A minibinder for a DUF1579 protein, substitution by substitution

The target was a DUF1579 domain-containing protein from Anaerolineae, possibly one domain of a longer chain.

Target sequence: MANNNLNTLEQLSGTWTGTNRLWMMPTDPALESPTTLTISTAAQDKFALWRYTWIYDGDPKEGLLLFSRRPQAGKVQAAWIDSWHMDTVMMVMEGTVDAGGRVSLLGHYAAPPGPDWGWRIELEAPSGTSVRLLMFNITPDGEAYPAVEAVYGRA

Its site combined strands rich in aromatics, including Tyr109, Trp117 and Trp119, with loops around Met24–Met25, Trp84–Asp87 and Ala111–Pro113.

The starting binder, 66 residues long: MEPREISLEEYKKIIEDALKEGFEKSENKFGFIEMISLTSPDGKEIVLRVDYFEDSPKIRLLKEVE

Co-folded model of the target and the binder:
């Protein structure tokens, strides 16, 4: 049953808790921390807002993802901020929603002296009782490496 | 300037000395890449890149404006 569409946010709104995993190197063990996620809407339900917390080296961190609930011309627009990853820089992202309601967002960051790298965020709600937030580091050649996995259940 | 690989000790010293001189530090961290910018009030800039692709970080000094 493909009824776990992120565009039906009334079923997902509220507070979620789980475990965040961060990979510094693809071959390293993940750094784990507790995480919370609050899902809500903004701009009269036209946007979804995912606000999360996590911990790095004992210090609290937080992030926020704002994305359109309905694609225009098949595209979802998003903005991402995170107090550890990006200091005071906002990442503007574009993406899609698939038939199962999975959101995939792509942004870029500068990595001089070479070309920009990609950053992909995927949002999944496979069962309505579980939410996943995944992030991938994308090399200039297009190779994807897992960077973040956060898995949530209802608080 | 051409990127120059530096030691962890030199990296720490560059940051420590810059902060003592009033530089402002900004960081962007994306998995195994970190970009560090140190900017003084008079516009001097130091840019560093840390790569975590290997068993130990590879650190490069990318810009040092004097």
């Amino acid at each position: 049953m493909a009824n776990n569409n992120l565009n039906t946010l009334e079923q997902l709104s509220g507070t979620w808790t789980g475990t965040n995993r961060l990979w510094m190197m693809p071959t390293d063990p993940a750094l784990e921390s507790p995480t919370t996620l609050t899902i809500s809407t903004a701009a009269q339900d036209k946007f979804a807002l995912w606000r999360y917390t996590w911990i790095y080296d004992g210090d609290p961190k937080e992030g926020l993802l704002l994305f359109s609930r309905r694609p225009q011309a098949g595209k979802v627009q998003a903005a991402w901020i995170d107090s550890w990853h990006m200091d005071t820089v906002m990442m503007v992202m574009e993406g899609t929603v698939d038939a199962g309601g999975r959101v995939s967002l792509l942004g870029h960051y500068a990595a001089p002296p070479g070309p920009d790298w990609g950053w992909r965020i995927e949002l999944e709600a496979p069962s309505g009782t579980s939410v996943r937030l995944l992030m991938f580091n994308i090399t200039p050649d297009g190779e994807a490496y897992p960077a973040v996995e956060a898995v949530y259940g209802r608080a | 300037m051409e990127p120059r690989e530096i030691s962890l000790e030199e990296y720490k010293k560059i940051i420590e000395d810059a902060l003592k001189e009033g530089f402002e530090k900004s960081e962007n961290k994306f998995g195994f890449i970190e970009m560090i910018s140190l900017t003084s009030p008079d516009g001097k800039e130091i840019v560093l890149r840390v790569d975590y692709f290997e068993d130990s970080p590879k650190i490069r000094l990318l810009k040092e404006v004097e």

All structures and effects on binding were inferred from computer predictions, and none was measured. Each variant was made from, and compared with, the best design so far, called the template.

1. The first variant changed binder methionine 35 to tryptophan and phenylalanine 53 to methionine. The old residues rested on target Pro112 and Trp117, respectively. Predicted affinity fell sharply, and no reliable binding arrangement emerged. Tryptophan may have been too bulky beside the proline loop, but either substitution could have been responsible.

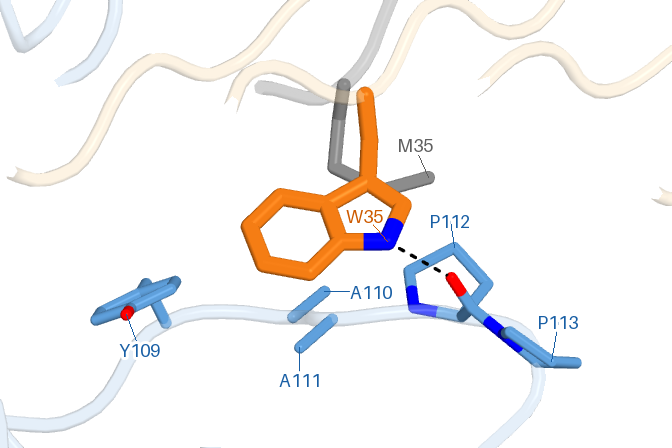
Methionine 35 to tryptophan near target Tyr109–Pro113, with the old side chain gray, the new one orange and target residues blue. Dashes in these pictures mark polar contacts in a single prediction; only those that persist from model to model count as bonds in the text.

2. Next came arginine 49 to glutamine and arginine 60 to glycine. Binder Arg49 hydrogen-bonded to the backbone of target Ala111 and Pro112, while Arg60 only grazed Pro113. The variant was predicted to bind more weakly, and its placement was uncertain. Glutamine may have been too short to reach those backbone groups, though the glycine could also have mattered.

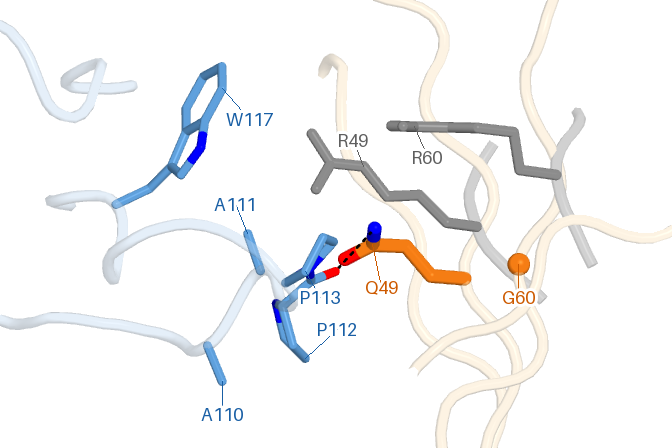
Arginine 49 to glutamine and arginine 60 to glycine, near target Ala110–Pro113 and Trp117.

3. Binder arginine 60, at the fringe of target Pro113, was changed to glutamate on its own. Modeling suggested a large loss of affinity, with no dependable pose. So slight a contact did not explain this, although reversing the charge might have disturbed the binder's fold or its electrostatic fit.

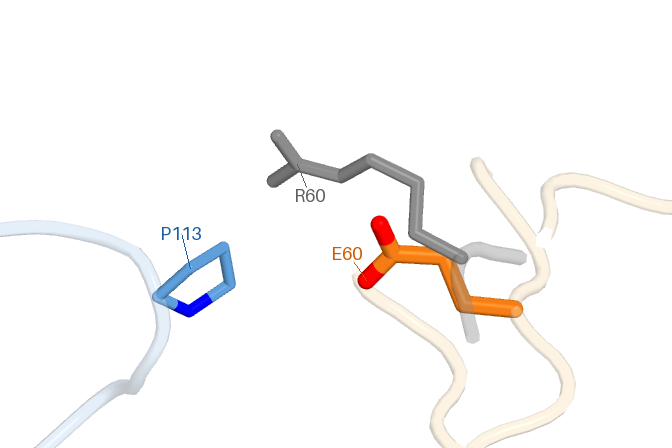
Arginine 60 to glutamate, beside target Pro113.

4. This variant paired lysine 29 to tryptophan with arginine 60 to phenylalanine. Binder Lys29 lay against target Trp84 and hydrogen-bonded to His85 through its backbone, and Arg60 skimmed Pro113. Computed affinity was much lower, and the complex was poorly defined. Both substitutions traded a flexible cation for a bulky ring, and their effects could not be separated.

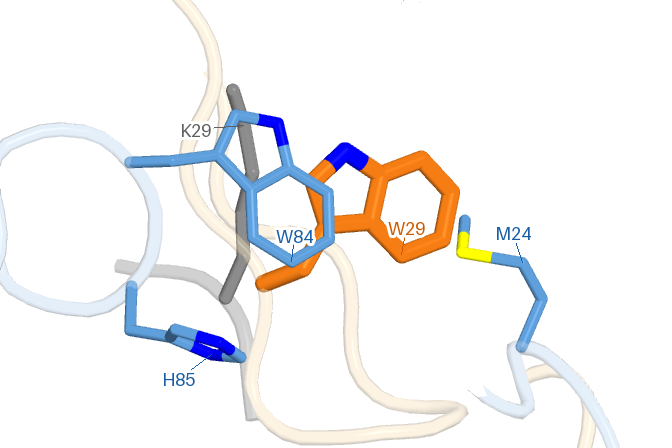
Lysine 29 to tryptophan, with target Met24, Trp84 and His85.

5. Two binder loops changed together: phenylalanine 32 to leucine and tyrosine 52 to proline. Phe32 contacted target Met25, Pro26, Trp117 and Tyr145, and Tyr52 covered Met24 and Met25. Variant and template were predicted to bind about equally, so the template stayed. Leu32 kept the old partners and added Asn137, while Pro52 held only Met25. Elsewhere, binder Asn28 gained a hydrogen bond to the target's Met86 backbone and Ile33 met Tyr109, perhaps offsetting the lost packing.

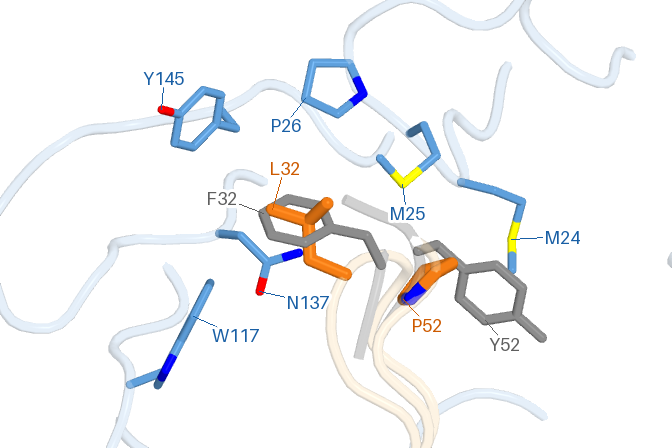
Phenylalanine 32 to leucine and tyrosine 52 to proline, with target Met24–Pro26, Trp117, Asn137 and Tyr145.

6. Lysine 29 to leucine came with arginine 49 to asparagine, altering the binder residues that held target Trp84–His85 and Ala111–Pro112. Modeling indicated that the binder lost affinity, and could not place it with confidence. Asparagine probably lacked arginine's reach, but leucine's share was unknown.

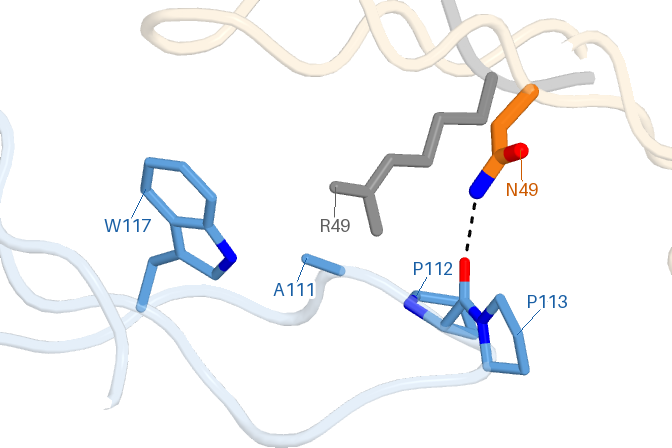
Arginine 49 to asparagine, near target Ala111–Pro113 and Trp117.

7. Consider asparagine 28 to aspartate, at a binder strand position that brushed target His85, Met86 and Val89. Predicted affinity dropped steeply, leaving no trustworthy pose. Aspartate has nearly the same shape, so the likely cause was chemical: it cannot donate hydrogen bonds to backbone carbonyls, and it brought negative charge toward the loop bearing target Asp87.

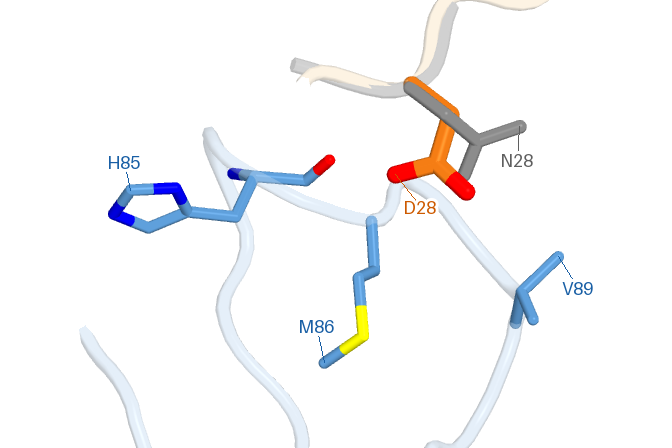
Asparagine 28 to aspartate, laid onto the template's pose beside target His85, Met86 and Val89.

8. Lysine 25 to glutamate was combined with phenylalanine 32 to glycine. Binder Lys25 hardly touched target Asp87, whereas Phe32 sat among Met25, Pro26, Trp117 and Tyr145. The variant was expected to bind about as well as the template and was not adopted. Glu25 remained peripheral, and Gly32 formed a backbone hydrogen bond with target Met24. Binder Lys29 also bonded to the Trp84 backbone and Phe53 reached Met25, which may have compensated for the missing ring.

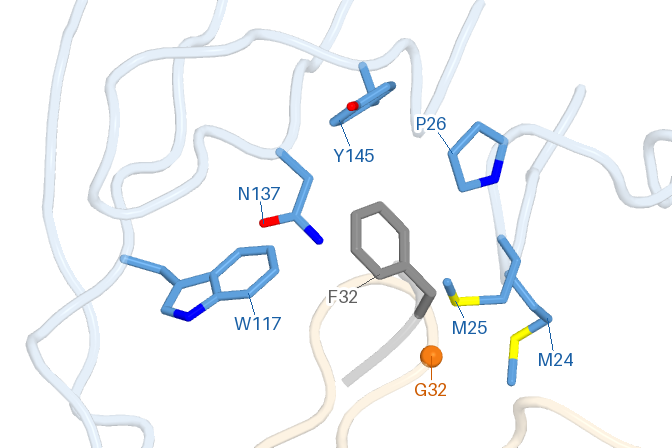
Phenylalanine 32 to glycine, with target Met24–Pro26, Trp117, Asn137 and Tyr145.

9. Binder lysine 29 went to asparagine and arginine 49 to phenylalanine, again at the contacts with target Trp84–His85 and Ala111–Pro112. Modeling pointed to a loss of affinity and gave no convincing complex. Phenylalanine could not supply arginine's hydrogen bonds, and asparagine offered less surface to Trp84. Either might have accounted for the loss.

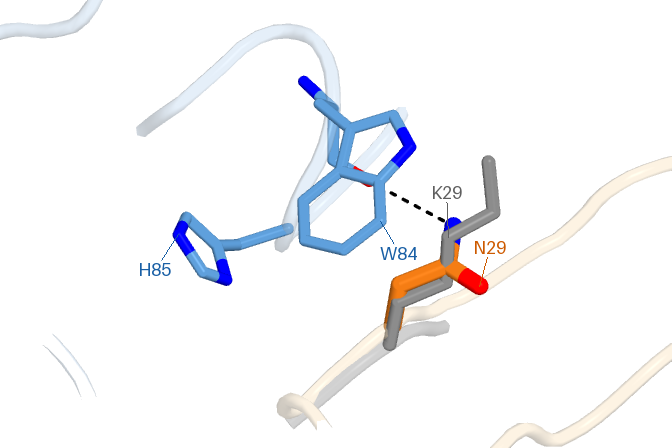
Lysine 29 to asparagine, beside target Trp84 and His85.

10. The next pair was glutamate 27 to isoleucine and tyrosine 52 to lysine. Binder Glu27 bonded through its backbone to target Asp87, and Tyr52 lay on Met24 and Met25. Predicted affinity rose, and this variant became the template. Ile27 kept the backbone bond, while Lys52 made no lasting contact. Binder Lys29 gained a hydrogen bond to the target's Trp84 backbone, and Phe32 left Pro26 and Tyr145. Removing an acid near Asp87 may have eased repulsion, but neither substitution was tested alone.

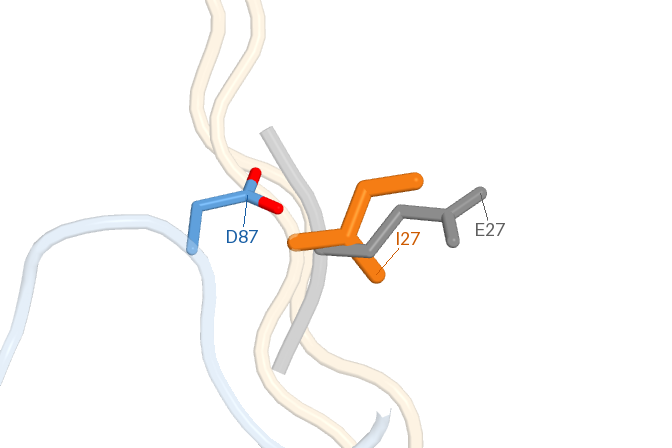
Glutamate 27 to isoleucine, beside target Asp87.

11. Phenylalanine 32 to leucine returned, this time alone. Binder Phe32 now touched target Met25 and Trp117 and shared a backbone hydrogen bond with Met24. The variant was predicted to bind far more weakly. Leu32 contacted Pro26, Trp117 and Tyr145 but gave up Met24 and Met25, while binder Asn28 gained a bond to the Asp87 backbone. Since leucine and glycine had been tolerated in other combinations, context seemed to matter: with binder Tyr52 gone, the hold on those methionines may have depended more on position 32.

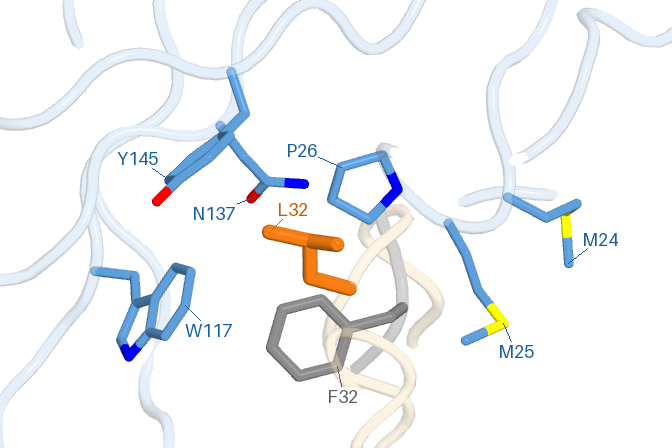
Phenylalanine 32 to leucine, with target Met24–Pro26, Trp117, Asn137 and Tyr145.

12. Glycine 31 to tryptophan accompanied methionine 35 to phenylalanine. Binder Gly31 lightly touched target Trp23, Met24, Trp119 and Asn137, and Met35 leaned on Ala111 and Pro112. Modeling suggested that much affinity was lost, and the pose became unreliable. Either ring could have crowded the interface, and replacing glycine may also have strained the binder's loop.

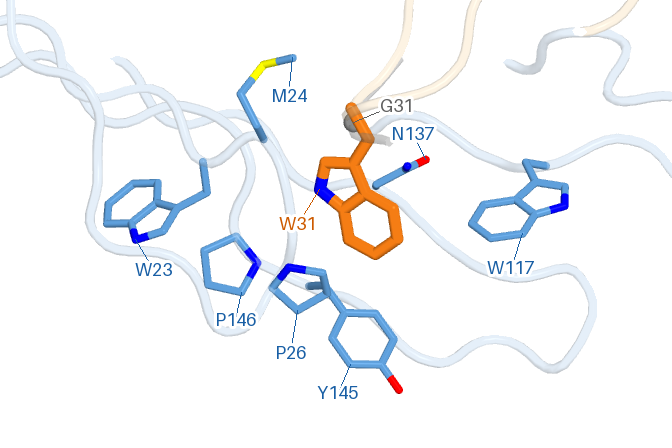
Glycine 31 to tryptophan, among target Trp23, Met24, Pro26, Trp117, Asn137, Tyr145 and Pro146.

13. Methionine 35 to leucine was tried with glutamate 54 to arginine. Binder Met35 contacted target Ala111 and Pro112, while Glu54 had no regular partner. Computed affinity increased, and both substitutions entered the template. Leu35 rested on Pro112, and Arg54 reached target Pro29. A compact hydrophobe may have suited the proline loop, or arginine may have helped through its new contact and its charge near target Asp28.

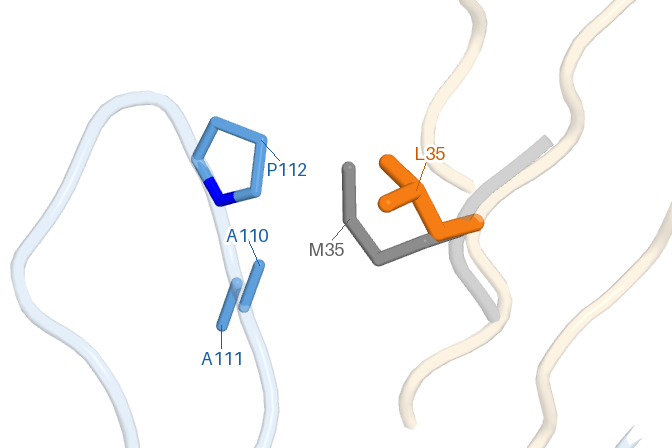
Methionine 35 to leucine, beside target Ala110–Pro112.

14. Binder leucine 62, which lay across target Pro112 and Pro113, was changed to alanine. The variant was predicted to bind more tightly and became the template. Ala62 touched only Pro112. Across the interface, binder Asn28 now packed against target Met86 and hydrogen-bonded to the His85 and Met86 backbone, while Phe30 lost Trp80 and His85, and Leu35 lost Pro112. The smaller side chain may have let the binder settle into a better position.

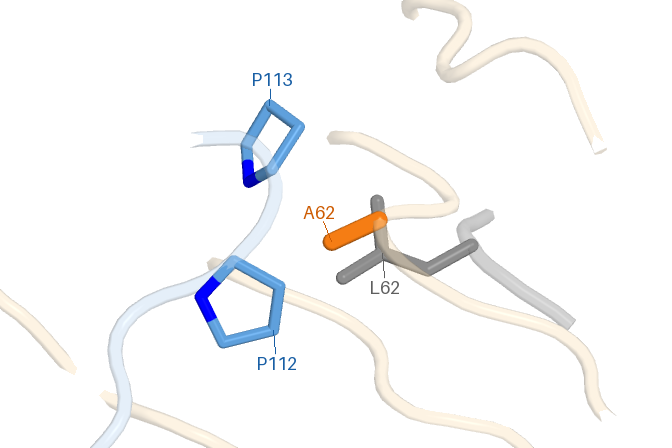
Leucine 62 to alanine, beside target Pro112 and Pro113.

15. Proline 3 to alanine was paired with arginine 49 to proline. Binder Pro3 sat on target Pro113, and Arg49 bonded to the Ala111–Pro112 backbone. Modeling indicated a large drop in affinity, and the binder shifted. Ala3 scarcely reached Pro113, and Pro49 touched Pro112 without hydrogen bonding. Binder Asn28 lost its bonds to His85 and Met86, and Phe32 its packing on Met24. Proline could have both removed an anchor and distorted the strand, though Ala3 may have contributed.

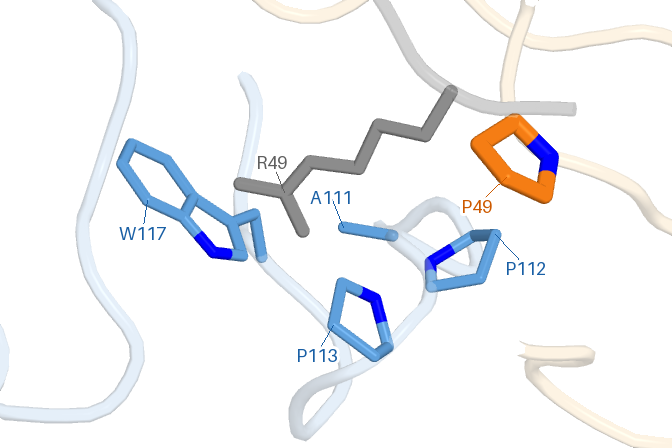
Arginine 49 to proline, near target Ala111–Pro113 and Trp117.

16. Binder leucine 35, by now nestled against target Tyr109 and Ala111, was changed to glycine. Predicted affinity fell greatly, and no credible pose remained. Glycine probably left a gap in the hydrophobic contact and loosened the binder's strand.

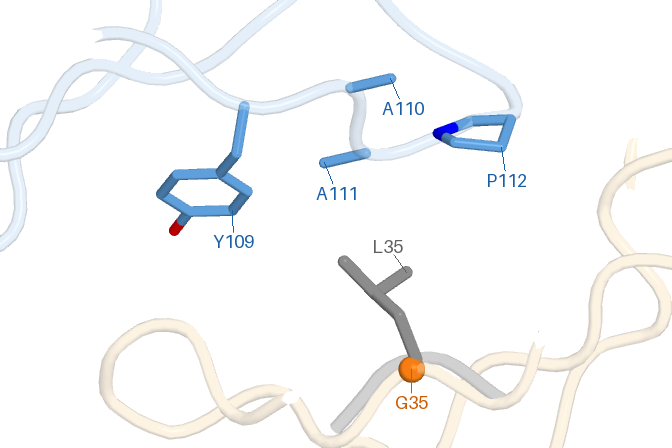
Leucine 35 to glycine, laid onto the template's pose beside target Tyr109–Pro112.

The best design was variant 14, carrying Ile27, Leu35, Lys52, Arg54 and Ala62. Its interface was modeled with confidence, and it was predicted to bind far better than the starting binder.

Final sequence: MEPREISLEEYKKIIEDALKEGFEKSINKFGFIELISLTSPDGKEIVLRVDKFRDSPKIRLAKEVE

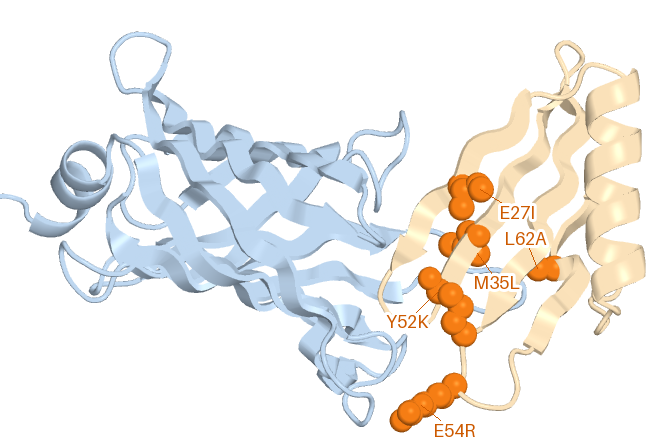
The final complex, with the target pale blue, the binder pale orange and side chains that differ from the start as orange spheres.

The predictions favored a binder that combined hydrophobic packing with hydrogen bonds to the target's loop backbones. Along target Trp84–Asp87, that meant binder Ile27, a neutral hydrogen-bond donor in Asn28, and Lys29. In the center, binder Phe30, never varied, lay on target Met86, Met91, Tyr109 and Trp119. Binder Phe32 and Ile33 covered Trp117, with Phe32 and Phe53 holding the Met24–Met25 loop. Target Tyr109–Pro113 was best served by a medium aliphatic residue at binder position 35, a small one at 62 and the long reach of Arg49.

The predictions disfavored acids at binder positions 28 and 60, glycine at 35, and leucine at 32 once Ile27 and Lys52 were in place. Large rings at 31 or 35 and replacements for Lys29 or Arg49 also looked best avoided, although these were only tried alongside other substitutions.